# Fitting a minibinder to a rice GRF-type domain

The surface in question combines strands rich in tryptophan and tyrosine, loops carrying serine, arginine and lysine, and a positively charged stretch of helix. It belongs to a GRF-type domain-containing protein from Oryza, and covering it is a 66-residue minibinder with a leading loop and two helices. Every structure and outcome here is computed, not measured.

Target: MGSSRSEGSSSSSARQPYGSPIPYRVGPFEYEPAVLCRCELKAARWISWSVDNPGRRYFKCRNARKGGCDFYAWHDGPTSSFLREVLNDLTRCCHSLRREKADAVKEVEELRVKSEEQCREFASVGRELA

Starting binder: GGPGASEFDTVMQNLYFDLMDEVDREDEADKAAGVSPEERARRRAERLAEKEEIMEEAQDAFIVAQ

Modelled complex:
């Protein structure tokens, strides 16, 4: 929790993007040196993509969902409001491009299906005219 | 969960652990079947690569559904 100064403008947007803008390339245990949770096991390290802490790494008990412990610690210190806004803007842009790509892929598939239907129709008409 | 994790982050973290539990179960089955340690390591690596693809597909689907 930072001081009181940086929260308000992001929270008022109806369609704030959230979630990782990039694929998982490094597993949560692929880091050194190990940080141990209260269970004395290597903690999982995750990257936050929340609006308040984009790109900020944190540790969490690896067994938290299975009755482990409530260990939670930030790896990275608080990010300036400027960098937070930049990361959120870039994340929003990445999500928009991913959506645009998905729409284009869907359109190509729809055209492919339509083309196959037309080819079958032409073949059928050709047989009837013979 | 946690102050740094969005709902998306939590869903993806849970999916990661579910997929890893599956990989671990498959590896234990191979061990019980007498598969050599070298072949078990090779199969585990292939399963991990498959799970990474599943994670990426789930991420894209979640983003597109927003």
């Amino acid at each position: 929790m930072g001081s009181s100064r940086s929260e308000g403008s992001s929270s008022s947007s109806a369609r704030q993007p959230y979630g990782s803008p990039i694929p998982y390339r490094v597993g949560p245990f692929e880091y050194e040196p190990a940080v141990l949770c209260r269970c004395e096991l290597k903690a999982a390290r995750w990257i936050s993509w929340s609006v308040d802490n984009p790109g900020r790494r944190y540790f969490k008990c690896r067994n938290a969902r299975k009755g482990g412990c409530d260990f939670y610690a930030w790896h990275d210190g608080p990010t300036s409001s400027f960098l937070r806004e930049v990361l959120n803007d870039l994340t929003r842009c990445c999500h928009s491009l991913r959506r645009e790509k998905a729409d284009a892929v869907k359109e190509v598939e729809e055209l492919r299906v339509k083309s196959e239907e037309q080819c079958r129709e032409f073949a059928s008409v050709g047989r009837e005219l013979a | 969960g946690g102050p740094g994790a969005s709902e998306f982050d939590t869903v993806m973290q849970n999916l990661y652990f579910d997929l890893m539990d599956e990989v671990d179960r498959e590896d234990e089955a191979d061990k019980a079947a007498g598969v050599s340690p070298e072949e078990r390591a090779r199969r585990r690596a292939e399963r991990l690569a498959e799970k990474e693809e599943i994670m990426e597909e789930a991420q894209d689907a979640f983003i597109v559904a927003q």

A script picks the mutations, always in the binder. Each design is built from and compared with the baseline, the best design so far.

## Gly2 to Val, Ala5 to Val, Tyr16 to His, Gln59 to Glu

Q: Binder Gly2 and Ala5 only graze the target, Tyr16 rests on target Pro28 and Trp46, and Gln59 hydrogen-bonds to target Ser20's backbone. Are these mutations likely to harm binding?

A: No, they are predicted to help, and become the baseline. Val2 meets target Tyr58, Lys60 and Tyr72, while Val5 meets Tyr58 and Trp74. His16 keeps the tyrosine's partners, and Glu59 forms a salt bridge with target Arg98. Covering aromatic rings with valines plausibly helps, though no mutation is isolated.

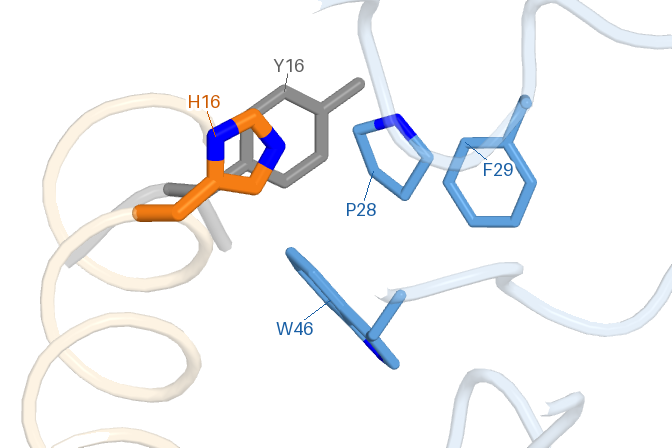
Tyr16 to His near target Pro28, Phe29 and Trp46, with the old side chain gray, the new orange and the target blue. Throughout, dashed lines are the polar contacts of just the one model drawn; some don't hold up in repeat predictions, and the text doesn't count them.

## Ser6 to Tyr, Glu59 to Met, Asp60 to Tyr, Ile63 to Leu

Q: Binder Ser6 touches target Ser50. In the second helix, Glu59 and Asp60 pair with target Arg98, and Ile63 lies against that arginine and His95. Could you say whether this set is favourable?

A: No, it is predicted to be unfavourable. The binder docks differently, with Met59 and Leu63 on target Trp49 and Leu87. Removing both acids may release it from Arg98.

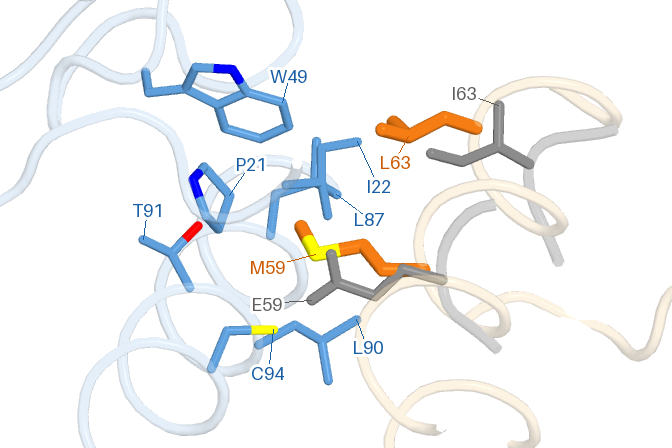
Glu59 to Met and Ile63 to Leu, with target Trp49, Leu87 and Leu90.

## Gln13 to Tyr

Q: In the binder's first helix, Gln13 leans on target Trp46 and hydrogen-bonds to Tyr58. Verdict on tyrosine?

A: Strongly detrimental in the prediction, with no reliable binding arrangement. The ring is probably too bulky for this spot.

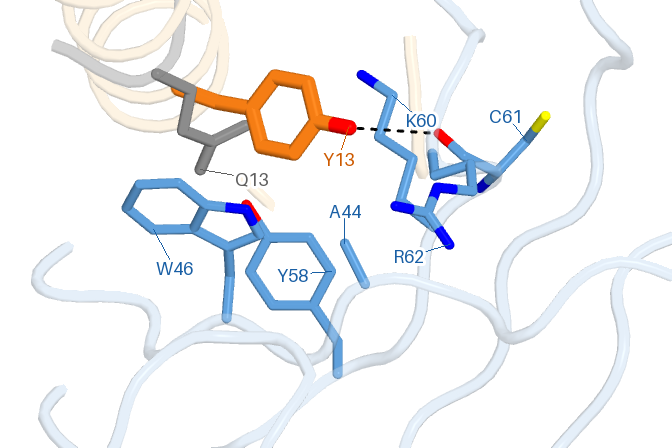
Gln13 to Tyr among target Trp46, Tyr58 and Lys60.

## Ile63 to Thr

Q: Binder Ile63 sits against His95 and Arg98 on the target helix. If it became threonine, which way would binding move?

A: Sharply downward, the model predicts, and the binder's placement becomes uncertain. Smaller, polar threonine presumably cannot reproduce isoleucine's snug fit.

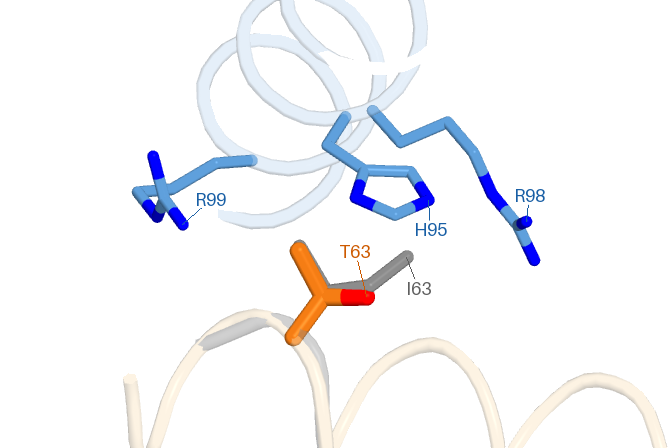
Ile63 to Thr beside target His95, Arg98 and Arg99.

## Glu59 to Arg

Q: Binder Glu59 forms a salt bridge with target Arg98. Does reversing its charge make the association less stable?

A: No, predicted stability is about the same, and the baseline stays. Arg59 sits near the like charge of Arg98 but hydrogen-bonds to target Ser20's backbone. As the binder shifts, its Glu56 pairs with Arg98, which may compensate.

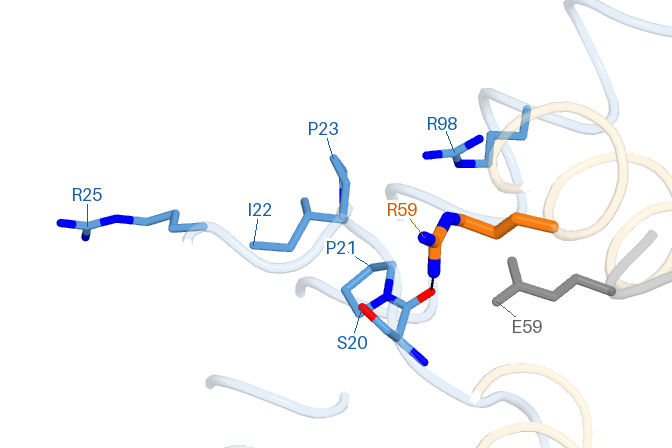
Glu59 to Arg near target Ser20 and Arg98.

## Phe17 to Glu

Q: Phe17, in the binder's first helix, contacts target Phe29, Trp46 and Arg65. Is glutamate an upgrade?

A: Yes, a predicted upgrade, and the new baseline. Glu17 still touches Trp46 and forms a salt bridge with Arg65. That arginine also gains a hydrogen bond from binder Asn14, while losing binder Asp21. Matching its charge apparently outweighs the lost aromatic packing.

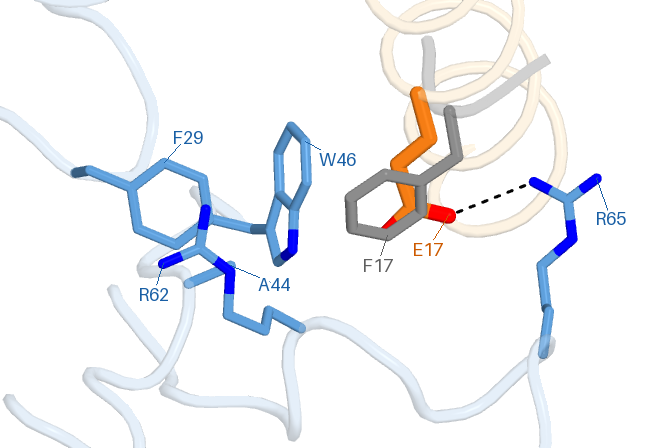
Phe17 to Glu with target Phe29, Trp46 and Arg65.

## Val5 to Phe, Met20 to Tyr, Ala45 to Met, Ile63 to Met

Q: Binder Val5 covers target Tyr58 and Trp74, and Ile63 holds the target helix. Met20 skims target Arg5, and Ala45 has no steady partner. Are these mutations likely to be harmful?

A: Yes, harm is predicted. The binder adopts another orientation, where Phe5 adds target Tyr72 and Tyr20 reaches target Trp46, but Met63 leaves the helix for target Val51. Losing that anchor may outweigh the gains.

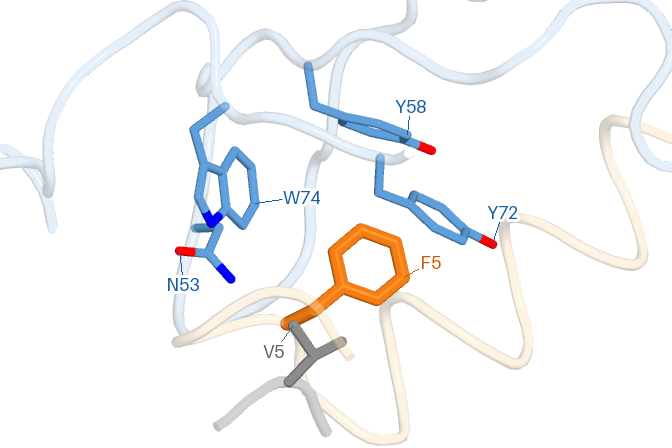
Val5 to Phe among target Tyr58, Tyr72 and Trp74.

## Asn14 to Asp, Arg44 to His, Glu52 to Asp

Q: Binder Asn14 hydrogen-bonds to target Arg65, Arg44 brushes target Ser4, and Glu52 touches target Arg15. Would you call this set favourable?

A: It is predicted to be neutral, and is not kept. Asp14 forms a salt bridge with Arg65, while His44 and Asp52 make little contact. With binder Glu17 and Asp18 already at that arginine, another acid may add little.

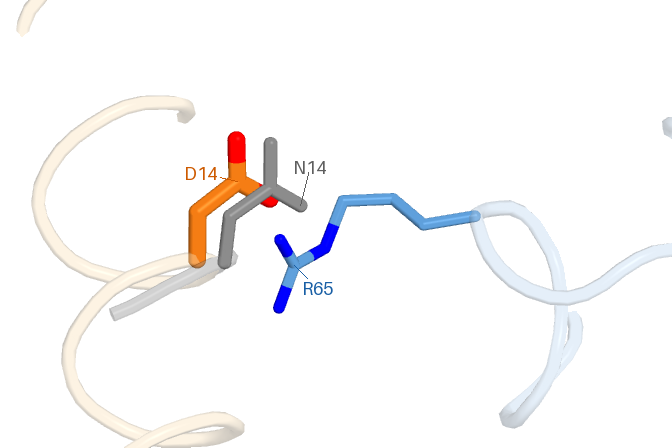
Asn14 to Asp beside target Arg65.

## Gly4 to Gln

Q: In the binder's loop, Gly4 makes backbone hydrogen bonds to target Ser50 and Asn53. Verdict on glutamine?

A: Highly detrimental by prediction, leaving no trustworthy complex. The loop probably needs glycine's small size or backbone freedom to lie this close.

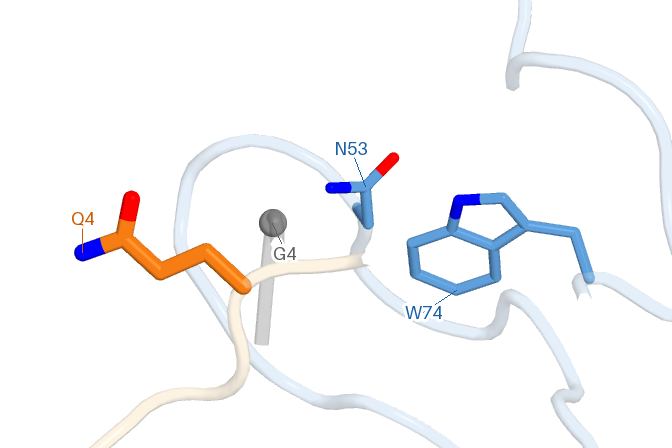
Gly4 to Gln near target Asn53 and Trp74.

## Val5 to Ile, Asp24 to Lys, Glu59 to Lys

Q: Binder Val5 rests on target Tyr58 and Trp74. Asp24 grazes target Ser4, and Glu59 now only skims target Arg25 and Arg98. Where would these mutations send binding?

A: Far downward in the model, which cannot place the binder with confidence. Crowding at position 5 or added positive charge against a basic surface could be responsible.

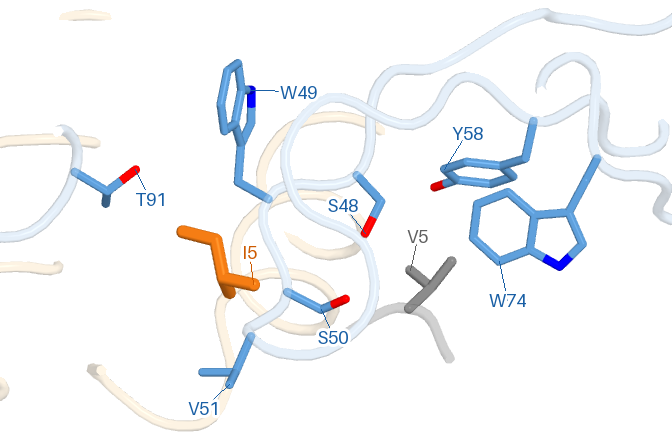
Val5 to Ile with target Ser48, Tyr58 and Trp74.

## Asp9 to Tyr, Asp21 to His, Asp24 to Met, Glu59 to Arg

Q: Binder Asp9 hydrogen-bonds to target Ser48 and the backbone of Trp49 and Ser50. Asp21 pairs with target Lys66, while binder Asp24 and Glu59 make only glancing contact. Does this set destabilize the association?

A: Yes, the modelled association is less stable. The binder relocates, putting Tyr9 on target Val86 and Asp89, and Arg59 on target Trp49. Losing Asp9's hydrogen bonds is a plausible cause, since Arg59 alone is neutral on an earlier baseline.

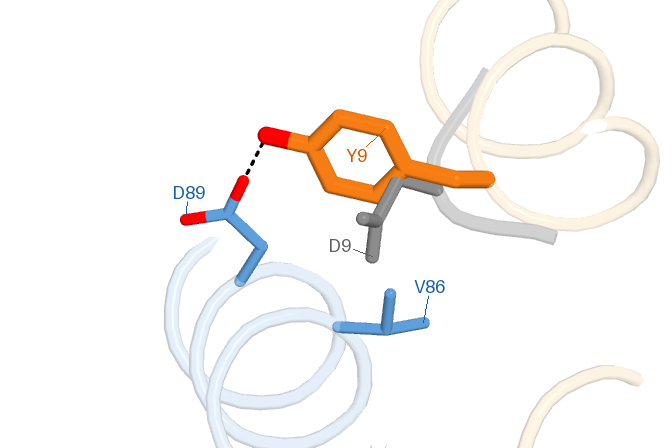
Asp9 to Tyr with target Val86 and Asp89.

## Asp9 to Tyr, Arg44 to Leu, Ile63 to Lys

Q: Binder Asp9 grips target Ser48 through Ser50, Arg44 brushes target Ser4, and Ile63 meets target His95, Arg98 and Arg99. Is this set an upgrade?

A: No, it is a large predicted downgrade, with no dependable docking. Disturbing two separate anchors at once may be too much.

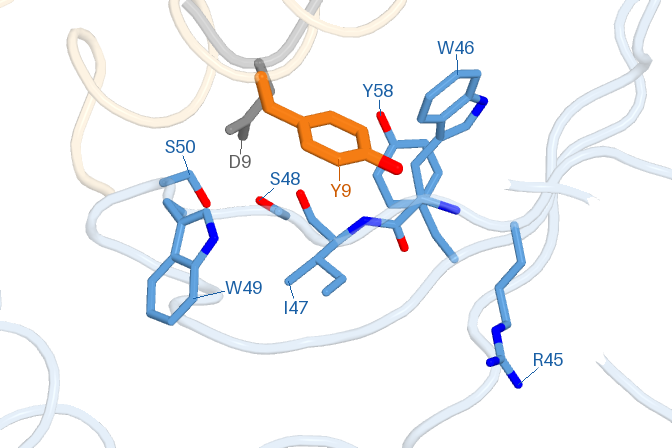
Asp9 to Tyr beside target Ser48, Trp49 and Ser50.

## Met20 to Ile, Asp24 to Pro, Arg44 to Glu

Q: Binder Met20 lightly touches target Arg5, as Asp24 and Arg44 do target Ser4. Is mutating them likely to hurt?

A: Yes, weaker binding is expected. The new side chains make little contact, and the shifted binder loses some packing through its Val2 and Pro3. Proline may distort the first helix, as it lacks the backbone hydrogen that helices rely on.

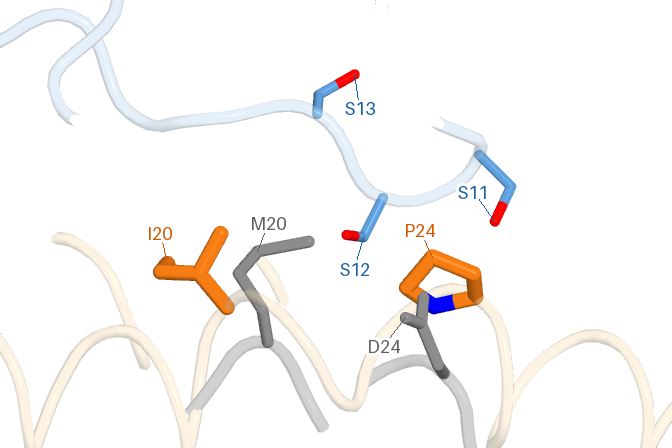
Met20 to Ile and Asp24 to Pro near target Ser11, Ser12 and Ser13.

## Pro3 to Leu, Arg44 to Phe, Lys51 to Val

Q: Binder Pro3 lies on target Tyr72, Arg44 grazes target Ser4, and Lys51 has no lasting contact. May I ask whether these changes are favourable?

A: No, they are predicted to be very unfavourable, and no clear binding mode emerges. Pro3 is the natural suspect, since its ring may both shape the loop and fit against the tyrosine.

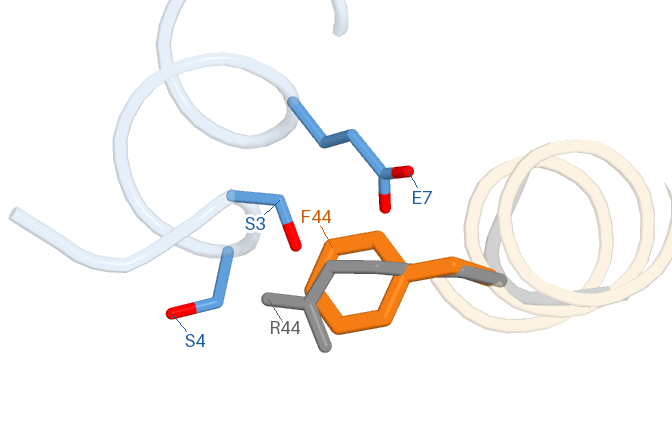
Arg44 to Phe near target Ser3, Ser4 and Glu7.

## Leu48 to Glu

Q: Leu48, in the binder's second helix, just reaches target Gly8. Verdict on glutamate?

A: Neutral in the prediction, so the baseline stands. Glu48 finds no steady partner, suggesting that this position contributes little.

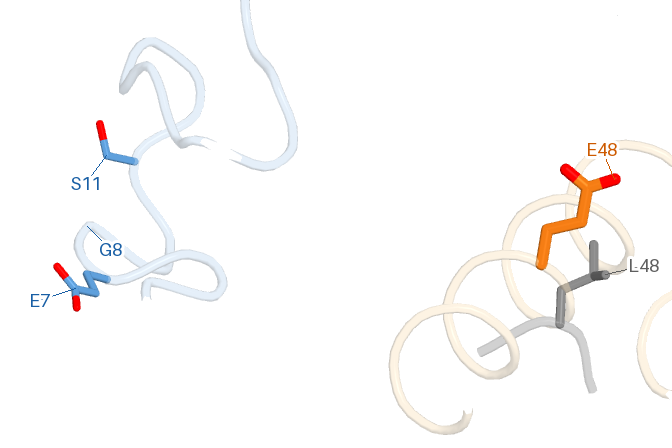
Leu48 to Glu near target Glu7, Gly8 and Ser11.

## Pro3 to Lys, Asp24 to Asn, Glu59 to Gln, Val64 to Phe

Q: Binder Pro3 contacts target Tyr72, while Asp24, Glu59 and Val64 only skim the target, the valine at Arg99 and Ala102. Which way would binding move?

A: Steeply downward, by prediction. Gln59 reaches target Trp49 and Phe64 target His95, but Lys3 has no stable contact and binder Gly4 loses its hydrogen bonds. A loosened loop is the likeliest explanation, again implicating Pro3 without isolating it.

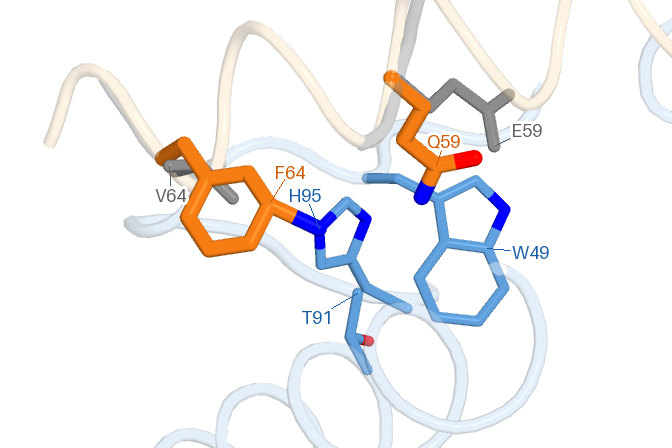
Glu59 to Gln and Val64 to Phe with target Trp49, Thr91 and His95.

## Lys31 to Glu

Q: Lys31, in the binder's first helix, has no regular target partner. Does glutamate make the association less stable?

A: No, computed stability is about the same, and the baseline is unchanged. The binder shifts, but Glu31 also stays clear of the target, probably too distant for its charge to matter.

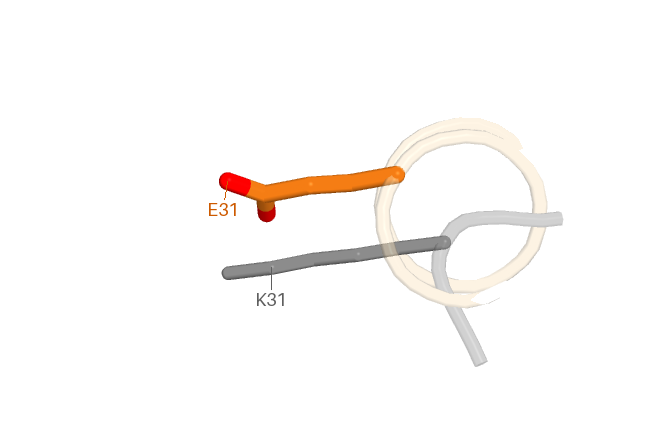
Lys31 to Glu, with no target residue close enough to draw.

## Gln13 to Val, His16 to Tyr, Glu53 to Ala

Q: Binder Gln13 touches target Trp46 and hydrogen-bonds to Tyr58, His16 rests on target Pro28 and Trp46, and Glu53 lacks a steady contact. Is this set an upgrade?

A: Yes, a predicted upgrade, and it is kept. Val13 gives up the hydrogen bond but stays on Trp46, Tyr16 keeps the histidine's partners, and Ala53 remains unengaged. More hydrophobic cover for Trp46 may help, though the contacts do not settle which mutation matters.

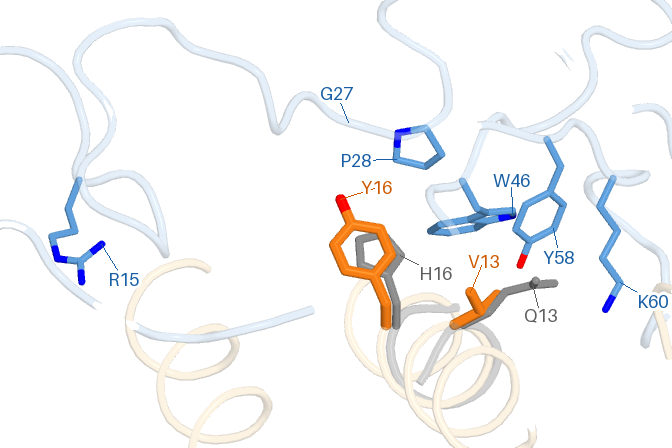
His16 to Tyr and Gln13 to Val around target Pro28, Trp46 and Tyr58.

## What this target wants

That last design is the best overall, with a confidently modelled interface and far better predicted binding than the start. It carries Val2, Val5, Val13, Glu17, Ala53 and Glu59, with the original Tyr16 restored.

Final binder: GVPGVSEFDTVMVNLYEDLMDEVDREDEADKAAGVSPEERARRRAERLAEKEAIMEEAEDAFIVAQ

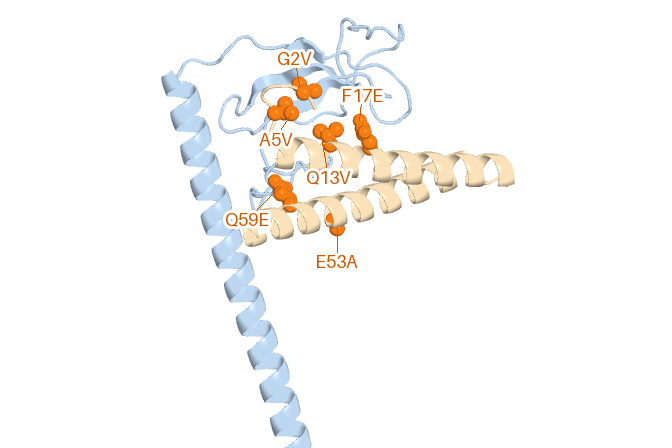
The final complex, with the target pale blue, the binder pale orange and side chains that differ from the start as orange spheres.

In the binder's leading loop, the predictions favour compact hydrophobic residues: Val2, Pro3 and Val5 over target Tyr58, Tyr72 and Trp74, with Gly4 supplying backbone hydrogen bonds.

Along the first helix, they favour Asp9 for hydrogen bonds to target Ser48 through Ser50, and Val13 with aromatic Tyr16 over target Trp46. Polar and acidic side chains follow, with Asn14, Glu17 and Asp18 at target Arg65, and Asp21 at target Lys66. Of the retained mutations, only Phe17 to Glu shows its benefit in isolation.

On the second helix, they favour Ile63 against target His95 and Arg98, with acids such as Asp60 nearby. Binder position 59 is more forgiving, and peripheral positions 31 and 48 accept glutamate.

The clearest changes to avoid are glutamine at binder position 4, tyrosine at 13 and threonine at 63. Every design that replaces Pro3 or Asp9, tries another residue at 63 or puts proline in the first helix is also predicted to bind worse, although those warnings come from combined mutations.